An arginine on one of the target's strands sat amid valines and acidic side chains, offering a binder both a greasy stem and a charged tip. Nearby ran a loop of mixed polar and nonpolar residues. The target was a heavy-metal-associated domain-containing protein from Fodinibius, possibly just one domain of it, and the binder was an antibody Fv.

Target sequence: MQQSMKEKNIISENLKVLVFSSDINTRIKANRTKKELMALDGVYRADVDLDDPDKVLRIECHPQYEAALIEEKMTKLGFRSDRLI

Starting design: VH: QVQLQQSGPGLVKPSQTLSLTCGISGDSISNYFSYWNWLRQSPSRGLEWLGRTFKLSSGGNDYAVSMKSRITINPDTSRNQFSLQLNSVTPEDTAVYYCARVGAIGGILTPGAFDVWGRGTLVTVSS VL: QSVLTQPPSASGTPGQRVTISCSGSSSNIGRSPVNWYQQVPGKPPKLLIYYNNKRPSGVSDRFSGSKSGTSASLAISGLQSEDEADYYCEALEVVPISLVFGGGTKLTVL

Predicted complex (target, then binder):
Amino acid sequence: MQQSMKEKNIISENLKVLVFSSDINTRIKANRTKKELMALDGVYRADVDLDDPDKVLRIECHPQYEAALIEEKMTKLGFRSDRLI
Amino acid sequence: QVQLQQSGPGLVKPSQTLSLTCGISGDSISNYFSYWNWLRQSPSRGLEWLGRTFKLSSGGNDYAVSMKSRITINPDTSRNQFSLQLNSVTPEDTAVYYCARVGAIGGILTPGAFDVWGRGTLVTVSS
Amino acid sequence: QSVLTQPPSASGTPGQRVTISCSGSSSNIGRSPVNWYQQVPGKPPKLLIYYNNKRPSGVSDRFSGSKSGTSASLAISGLQSEDEADYYCEALEVVPISLVFGGGTKLTVL
């Protein structure tokens, strides 16, 4: 049921894609980050590309969502992140 | 200029698997900001969205509920293309099949705003 | 049976303004943006209007869109012979990812 609530929010609105470099370098860290970020209101998907040298974090979120909120959360989780444009 | 090039057989027998491929030029299957879709169009059902793949879908592609049990969409990063497989076809699957992109327009992704389309492939399911 | 309802046909003479309606429900047009496509026979659909009323680059300002409640409308001003085509509306349905289309309107330029 938790996945369906987030998917319902995505269905009803436009979305923004945000892309960050990160230091998330293991699947365990990536899975934890995904869980923590998707708990934020307005974040619909979060995934880490562990095969990318920059360990890219890709976020689907509400169009008005600020990238700084993602960076702030990453810092609280103990990770570095910098917005790629 | 983003362009989509479709290929695949136009005749498939009932109960077999329909397979189509969509090649991409001017964009990348690995573009974090693009979604890669399959749709179809028939006189009886009109336009139907079938599903999509995108970078980092994590094997969790989005598929239409009616299609989930029979459909697979696979990216191929080395060939810059993506494919459709539809299992157990019946004559009701006869349609023109399209691949299509959703990309950012004015910096925002509008879900379902298909801004680039392939030319279409007529697939007839007949014995 | 298309989820969104459009008139099957519309017509006008060159220079006139024509509107094409698209009727949905609170679970799709009532909560989600509407997109419009033009399809010339033998060709794929082409995105004409996105997010209710926005035009992609290269689309004439003779085309405009609007949405009110659970209905949407496409307007074509200064009708030209090349506007003769099929027109489709499209929106998200509020269920797991589902994109729904109207049945199409065949526009004839007389």
């Amino acid at each position: 049921m938790q996945q369906s609530m987030k998917e319902k929010n995505i269905i009803s609105e436009n979305l923004k894609v945000l892309v960050f470099s990160s230091d998330i370098n293991t699947r365990i860290k990536a899975n934890r980050t995904k869980k923590e970020l998707m708990a934020l209101d307005g974040v619909y998907r979060a995934d880490v590309d562990l095969d990318d040298p920059d360990k890219v974090l890709r976020i689907e979120c509400h169009p008005q969502y600020e990238a700084a909120l993602i960076e702030e959360k990453m810092t609280k989780l103990g990770f570095r992140s910098d917005r790629l444009i | 200029q983003v362009q989509l090039q479709q290929s695949g057989p136009g005749l498939v027998k009932p109960s077999q698997t329909l397979s189509l491929t969509c090649g991409i030029s001017g964009d990348s299957i690995s573009n974090y900001f693009s979604y890669w879709n399959w749709l179809r169009q028939s006189p009886s059902r009109g336009l139907e969205w079938l599903g999509r793949t995108f970078k980092l879908s994590s094997g969790g592609n989005d598929y239409a509920v009616s299609m989930k049990s029979r459909i697979t969409i696979n990216p191929d990063t080395s060939r810059n293309q993506f494919s459709l497989q539809l299992n157990s076809v019946t004559p009701e699957d006869t349609a023109v099949y399209y691949c299509a992109r959703v990309g950012a327009i004015g910096g925002i992704l509008t879900p379902g705003a298909f801004d680039v389309w392939g030319r279409g492939t007529l697939v007839t399911v007949s014995s | 049976q298309s989820v969104l309802t459009q008139p099957p046909s519309a017509s006008g003479t060159p220079g006139q303004r024509v509107t094409i309606s698209c009727s949905g429900s609170s679970s799709n047009i009532g909560r989600s943006p509407v997109n419009w496509y033009q399809q010339v026979p033998g060709k794929p659909p082409k995105l004409l209007i996105y997010y209710n009323n926005k035009r992609p680059s290269g689309v004439s300002d003779r085309f405009s869109g609007s949405k009110s409640g659970t209905s949407a409308s496409l307007a074509i001003s200064g009708l030209q012979s090349e506007d003769e085509a099929d027109y489709y509306c499209e929106a998200l349905e509020v269920v797991p990812i589902s994109l729904v289309f109207g049945g199409g309107t065949k526009l004839t330029v007389l």

All structures were computed, and each change in binding reflected a prediction about the variant's interface, not a measurement. The prefixes H: and L: mark the binder's heavy and light chains, unprefixed residues belong to the target, and numbering is sequential along each chain.

## Round 1: H:111 and L:97

H:Pro111Phe + L:Ile97Asp replaced a CDR-H3 proline that rested against Glu13 and Asn14 and a CDR-L3 isoleucine that grazed Ile11. The variant was predicted to bind better and became the running best. The phenylalanine only brushed Asn14, and the aspartate Asn9 and Ile10. These faint contacts did not explain the gain, and neither substitution could be credited alone.

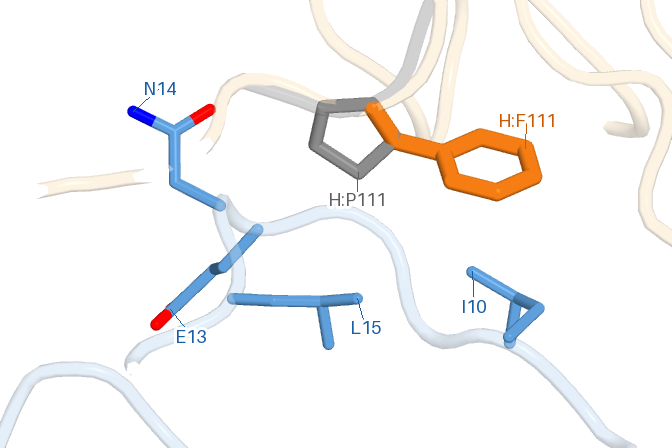
H:Pro111Phe near Glu13 and Asn14, with the old side chain gray, the new one orange and target residues blue. Dashes in these pictures mark polar contacts in a single prediction; the text counts only contacts that most of the models share.

## Round 2: H:109

H:Leu109Arg changed a CDR-H3 leucine that lay against Val17 and shared a backbone hydrogen bond with Leu15. In the prediction, the variant bound far less strongly than the running best, and it was discarded. It could not be placed reliably on the target, perhaps because a charge was ill suited to nonpolar Val17.

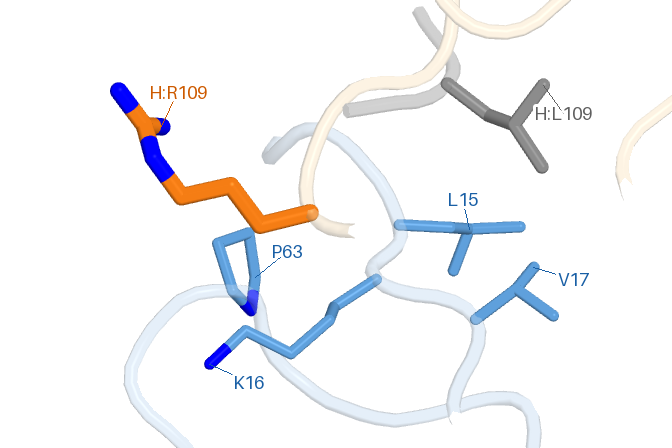
H:Leu109Arg laid onto the earlier pose, beside Leu15, Lys16 and Val17.

## Round 3: L:97

L:Asp97Pro replaced the aspartate that skimmed Asn9 and Ile10. It rendered the design a stronger predicted binder and was kept. Proline settled against Ile11, where its compact, nonpolar ring probably fitted well while also restraining the binder's loop.

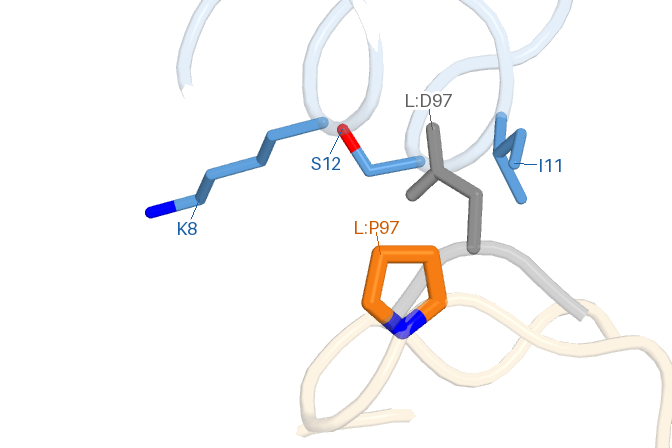
L:Asp97Pro near Ile11 and Ser12, with the old binder laid onto the new pose.

## Round 4: H:33

H:Phe33Glu altered a CDR-H1 ring that covered Val17, Val19 and Ile85. With this substitution, the complex was expected to be far less stable, so phenylalanine stayed. Glutamate reached Val17 and Ile85 but not Val19. Although H:Ile108 gained contact with Pro63 and H:Thr110 a hydrogen bond to Asn14, putting a carboxylate on a hydrophobic patch probably cost more.

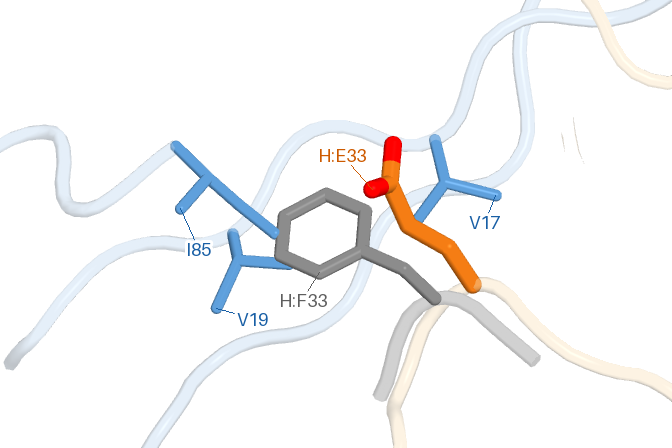
H:Phe33Glu with Val17, Val19 and Ile85.

## Round 5: L:97

L:Pro97Arg exchanged the proline resting on Ile11. With arginine in place, modelled binding was much weaker, and proline was retained. Arginine merely grazed Ile10, suggesting that a long, charged chain could not reproduce the ring's fit.

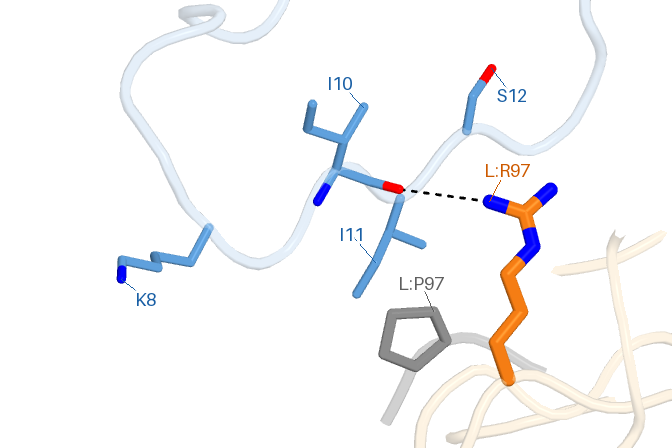
L:Pro97Arg with Lys8, Ile10 and Ile11.

## Round 6: H:32 and L:98

H:Tyr32Ser + L:Ser98Pro changed both chains. The CDR-H1 tyrosine nestled among Val19, Asp49, Val56 and Arg58, with hydrogen bonds to Asp49 and Asp52 and a backbone hydrogen bond to Arg58. The CDR-L3 serine brushed Ile11. The pair was predicted to bind far worse and was dropped. No dependable arrangement of the complex emerged. Losing the tyrosine's ring and hydroxyl was a plausible cause, though the proline could also have contributed.

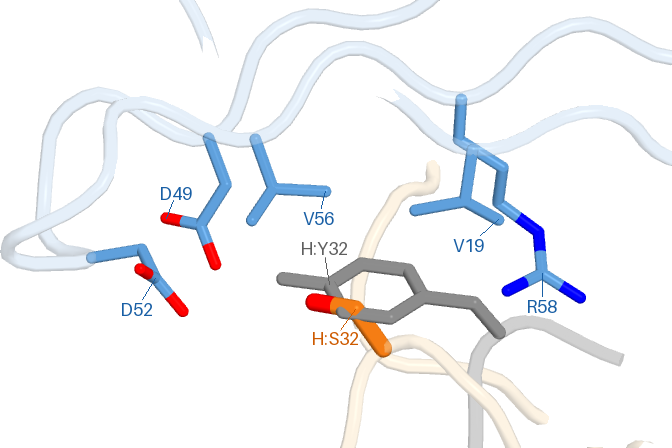
H:Tyr32Ser with Val19, Asp49, Asp52, Val56 and Arg58.

## Round 7: H:35 and L:92

In H:Tyr35Val + L:Leu92Lys, the original CDR-H1 tyrosine touched Val17 and Glu60 and hydrogen-bonded to Arg58 and Glu60, while the CDR-L3 leucine met Ile11 and Glu13. As modelled, the variant bound far less strongly than the running best and was set aside. Its position on the target was uncertain. Lost hydrogen bonds, a charge beside Ile11, or both could have been responsible.

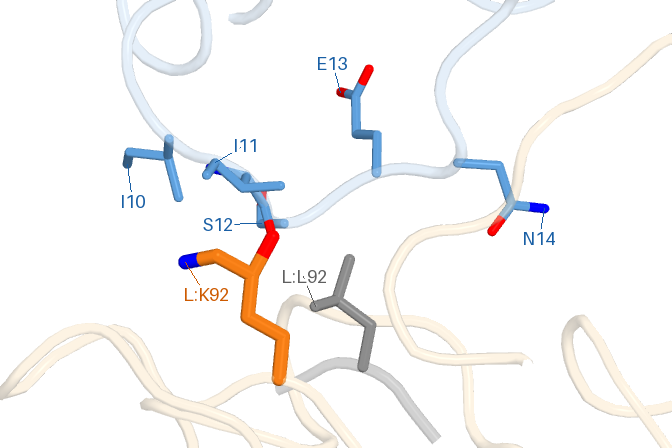
L:Leu92Lys with Ile11, Ser12, Glu13 and Asn14.

## Round 8: H:33

H:Phe33Leu replaced the ring over Val17, Val19 and Ile85 with an aliphatic side chain. It rendered the binder less potent in the prediction and was not kept. Leucine reached only Val17. Taken with the glutamate result, this suggested that the patch needed breadth as well as hydrophobicity.

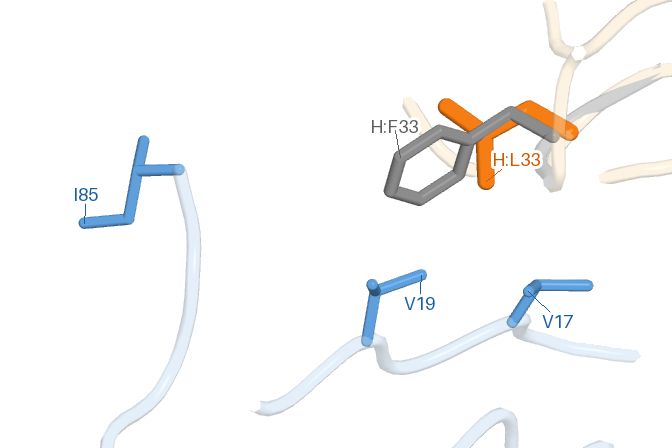
H:Phe33Leu with Val17, Val19 and Ile85.

## Round 9: H:35 and L:31

H:Tyr35Leu + L:Arg31Lys changed the tyrosine bonded to Arg58 and Glu60, along with a CDR-L1 arginine salt-bridged to Glu13. The resulting complex was expected to be far less stable, and the pair was rejected. Neither new residue held a lasting contact, although H:Phe111 now met Leu15. Leucine lacked tyrosine's reach and hydroxyl, but this round alone could not divide the blame.

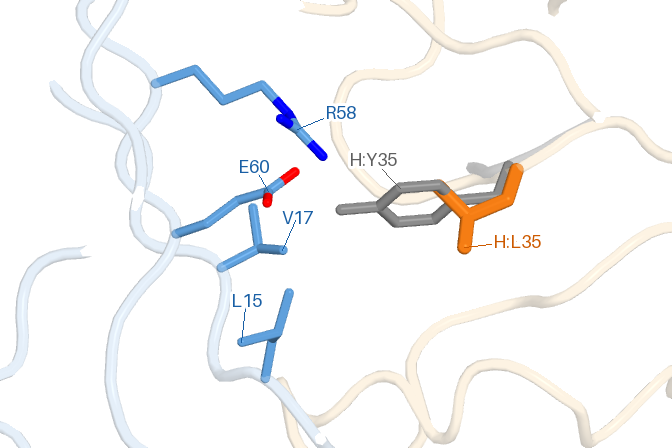
H:Tyr35Leu with Val17, Arg58 and Glu60.

## Round 10: L:97

L:Pro97Phe put an aromatic ring where proline touched Ile11. With it in place, predicted binding was weaker, so proline remained. Phenylalanine leaned on Ile10 instead, the binder shifted, and L:Pro33 met Glu13. Proline's shape therefore seemed to matter beyond its nonpolar character.

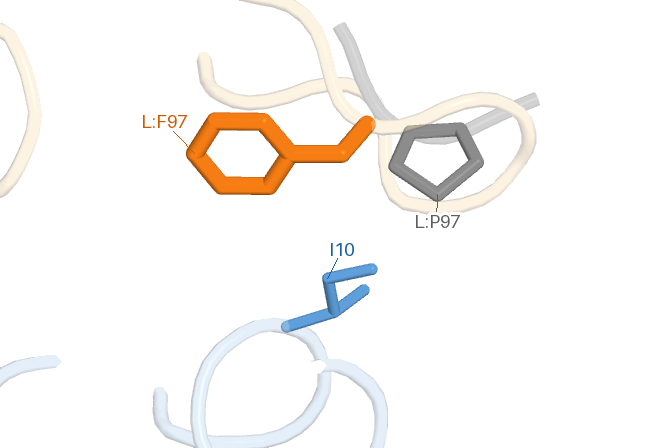
L:Pro97Phe beside Ile10, with the old binder laid onto the new pose.

## Round 11: L:31

L:Arg31Lys, now alone, replaced the arginine paired with Glu13. The variant was predicted to bind about the same and was not adopted. Lysine found no persistent partner, so the salt bridge appeared dispensable. By inference, H:Tyr35Leu had caused most of the loss in round 9.

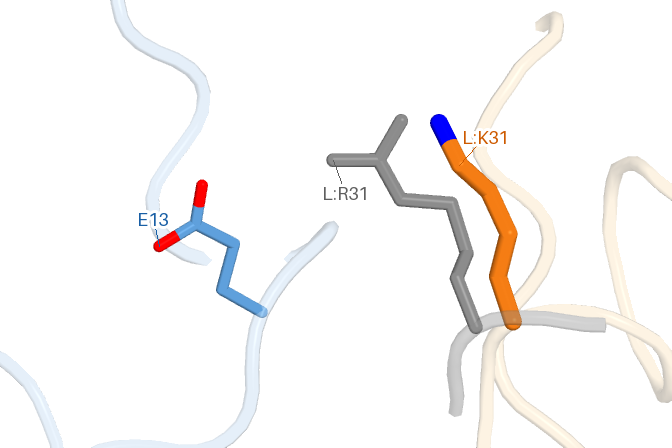
L:Arg31Lys with Glu13.

## Round 12: H:56

H:Leu56Phe enlarged a CDR-H2 residue lying across Asp47, Val48, Asp49 and Arg58. The variant was computed to bind less strongly than the running best and was discarded. Phenylalanine touched the same residues, and H:Ile108 gained contact with Lys16, so the contacts left the decline unexplained.

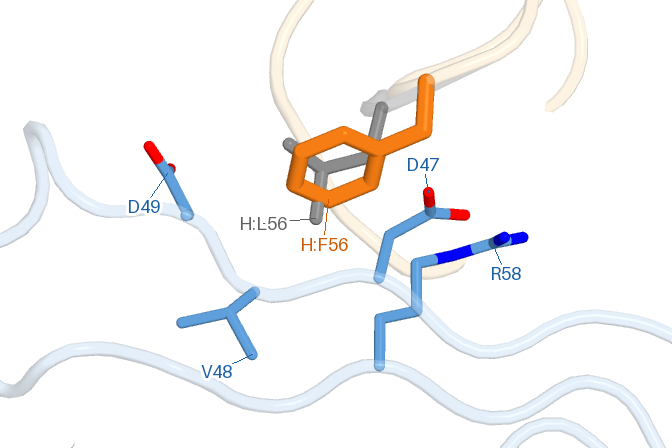
H:Leu56Phe with Asp47, Val48, Asp49 and Arg58.

## Round 13: H:32 and L:32

H:Tyr32Trp + L:Ser32Tyr replaced the tyrosine bonded to Asp49, Asp52 and Arg58, and a CDR-L1 serine that skimmed Asn14. Together they rendered the design a far weaker predicted binder, and both were dropped. The complex could not be modelled with confidence. Tryptophan, like serine earlier, probably could not present a hydroxyl to the aspartates as tyrosine had, but the added light-chain bulk remained another possible cause.

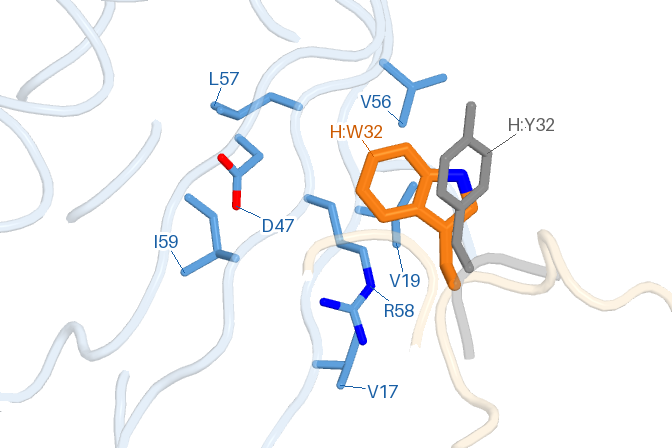
H:Tyr32Trp laid onto the earlier pose, near Val19, Val56 and Arg58.

## Round 14: H:54

H:Phe54Tyr added a hydroxyl to the CDR-H2 ring that rested on Arg45. With this addition, the complex was expected to be far less stable, so phenylalanine stayed. Tyrosine hydrogen-bonded to Arg45 and lay against both Arg45 and Arg58. These richer contacts did not explain the loss, a reminder that a new hydrogen bond need not be a net gain.

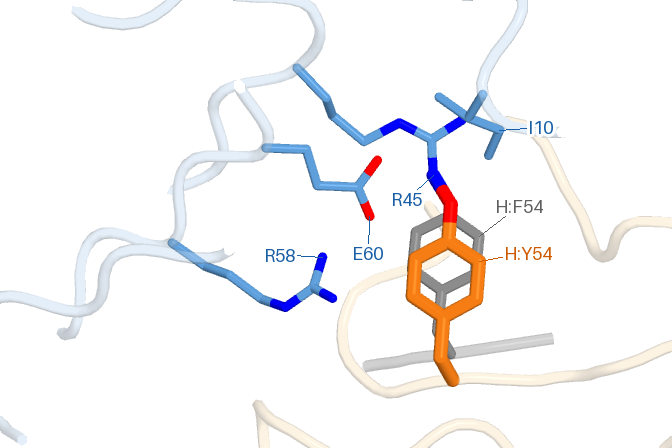
H:Phe54Tyr with Arg45, Arg58 and Glu60.

## Round 15: H:55

H:Lys55Tyr exchanged a CDR-H2 lysine that formed a salt bridge with Asp49. With tyrosine in place, computed binding was weaker, and lysine was retained. The ring only brushed Asp49 and Arg58. New hydrogen bonds from H:Ser57 to Asp49 apparently did not make up for the lost charge pair.

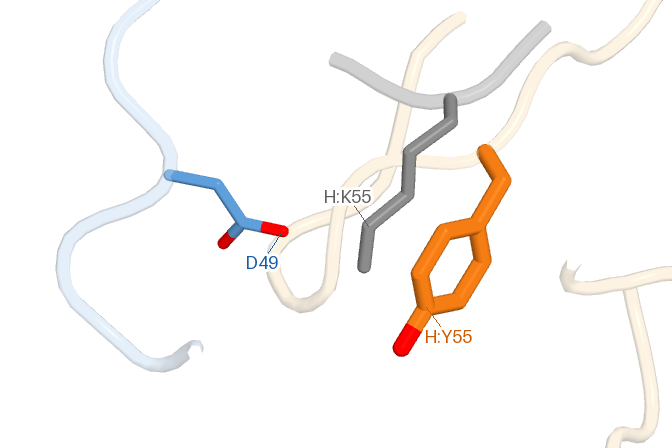
H:Lys55Tyr with Asp49.

## Round 16: H:112

H:Gly112Gln gave a side chain to a CDR-H3 position that had no regular contact with the target. The variant was predicted to bind far better and became the running best. Glutamine hydrogen-bonded to the backbone of Glu13, while the backbone bond between H:Leu109 and Leu15 disappeared. The amide probably provided a more useful hold on the target's loop.

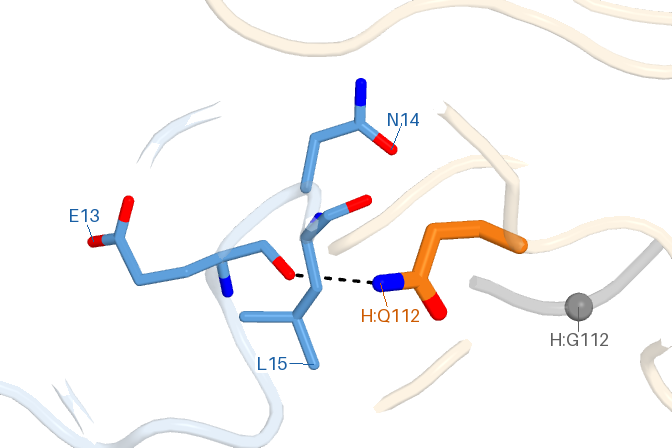
H:Gly112Gln with Glu13, Asn14 and Leu15.

## Round 17: L:92

L:Leu92Tyr replaced a leucine that now lay along Ser12, Glu13 and Asn14. In the prediction, the variant bound less strongly than the running best and was not kept. Tyrosine met Ile11, Ser12 and Glu13, and L:Val94 lost touch with Ser12. Elsewhere, H:Gly60 gained a backbone hydrogen bond to Arg45, and H:Arg52 no longer sat near that like charge. The larger ring may have disturbed the fit along the loop enough to outweigh these changes.

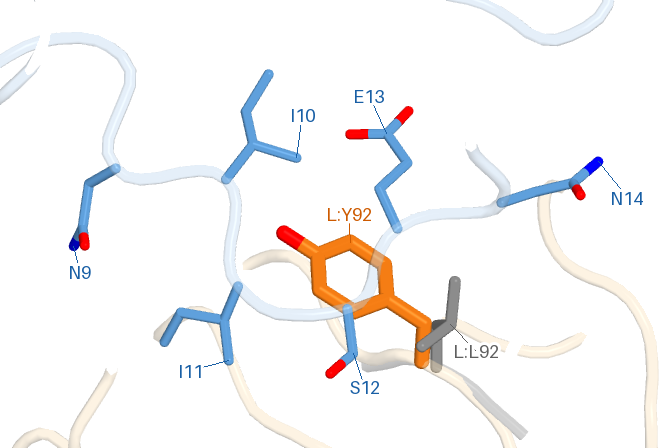
L:Leu92Tyr with Ile11, Ser12, Glu13 and Asn14.

## The resulting design

The overall best came from round 16 and carried H:Pro111Phe + H:Gly112Gln + L:Ile97Pro. It was predicted to bind far better than the start, with a confidently modelled interface.

Final design: VH: QVQLQQSGPGLVKPSQTLSLTCGISGDSISNYFSYWNWLRQSPSRGLEWLGRTFKLSSGGNDYAVSMKSRITINPDTSRNQFSLQLNSVTPEDTAVYYCARVGAIGGILTFQAFDVWGRGTLVTVSS VL: QSVLTQPPSASGTPGQRVTISCSGSSSNIGRSPVNWYQQVPGKPPKLLIYYNNKRPSGVSDRFSGSKSGTSASLAISGLQSEDEADYYCEALEVVPPSLVFGGGTKLTVL

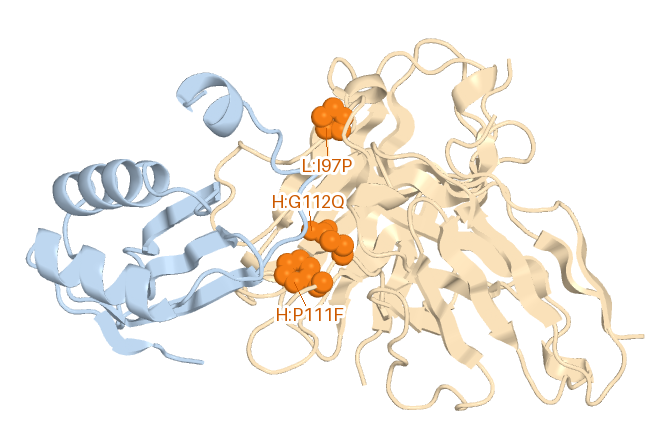
The whole final complex, with the target pale blue, the binder pale orange and side chains that differ from the start as orange spheres.

## What the target asked of a binder

On the strands, the predictions favored keeping the original heavy-chain residues. H:Phe33 supplied a broad hydrophobic ring for Val17 and Val19, and H:Tyr35 a hydroxyl within reach of Arg58 and Glu60. H:Tyr32 combined packing with bonds to Asp49 and Asp52, although it was never changed alone. CDR-H2 did best with H:Phe54 against Arg45, positive H:Lys55 beside Asp49, and aliphatic H:Leu56 over Asp47 and Arg58.

Along the loop from Ile11 to Asn14, the predictions favored compact L:Pro97 against Ile11, the amide of H:Gln112 reaching the Glu13 backbone, and leucine over tyrosine at L:92. The salt bridge from L:Arg31 seemed optional.

They disfavored charges near Val17, arginine or phenylalanine in place of L:Pro97, smaller replacements for the CDR-H1 aromatics, and even modest enlargements at H:54 and H:56.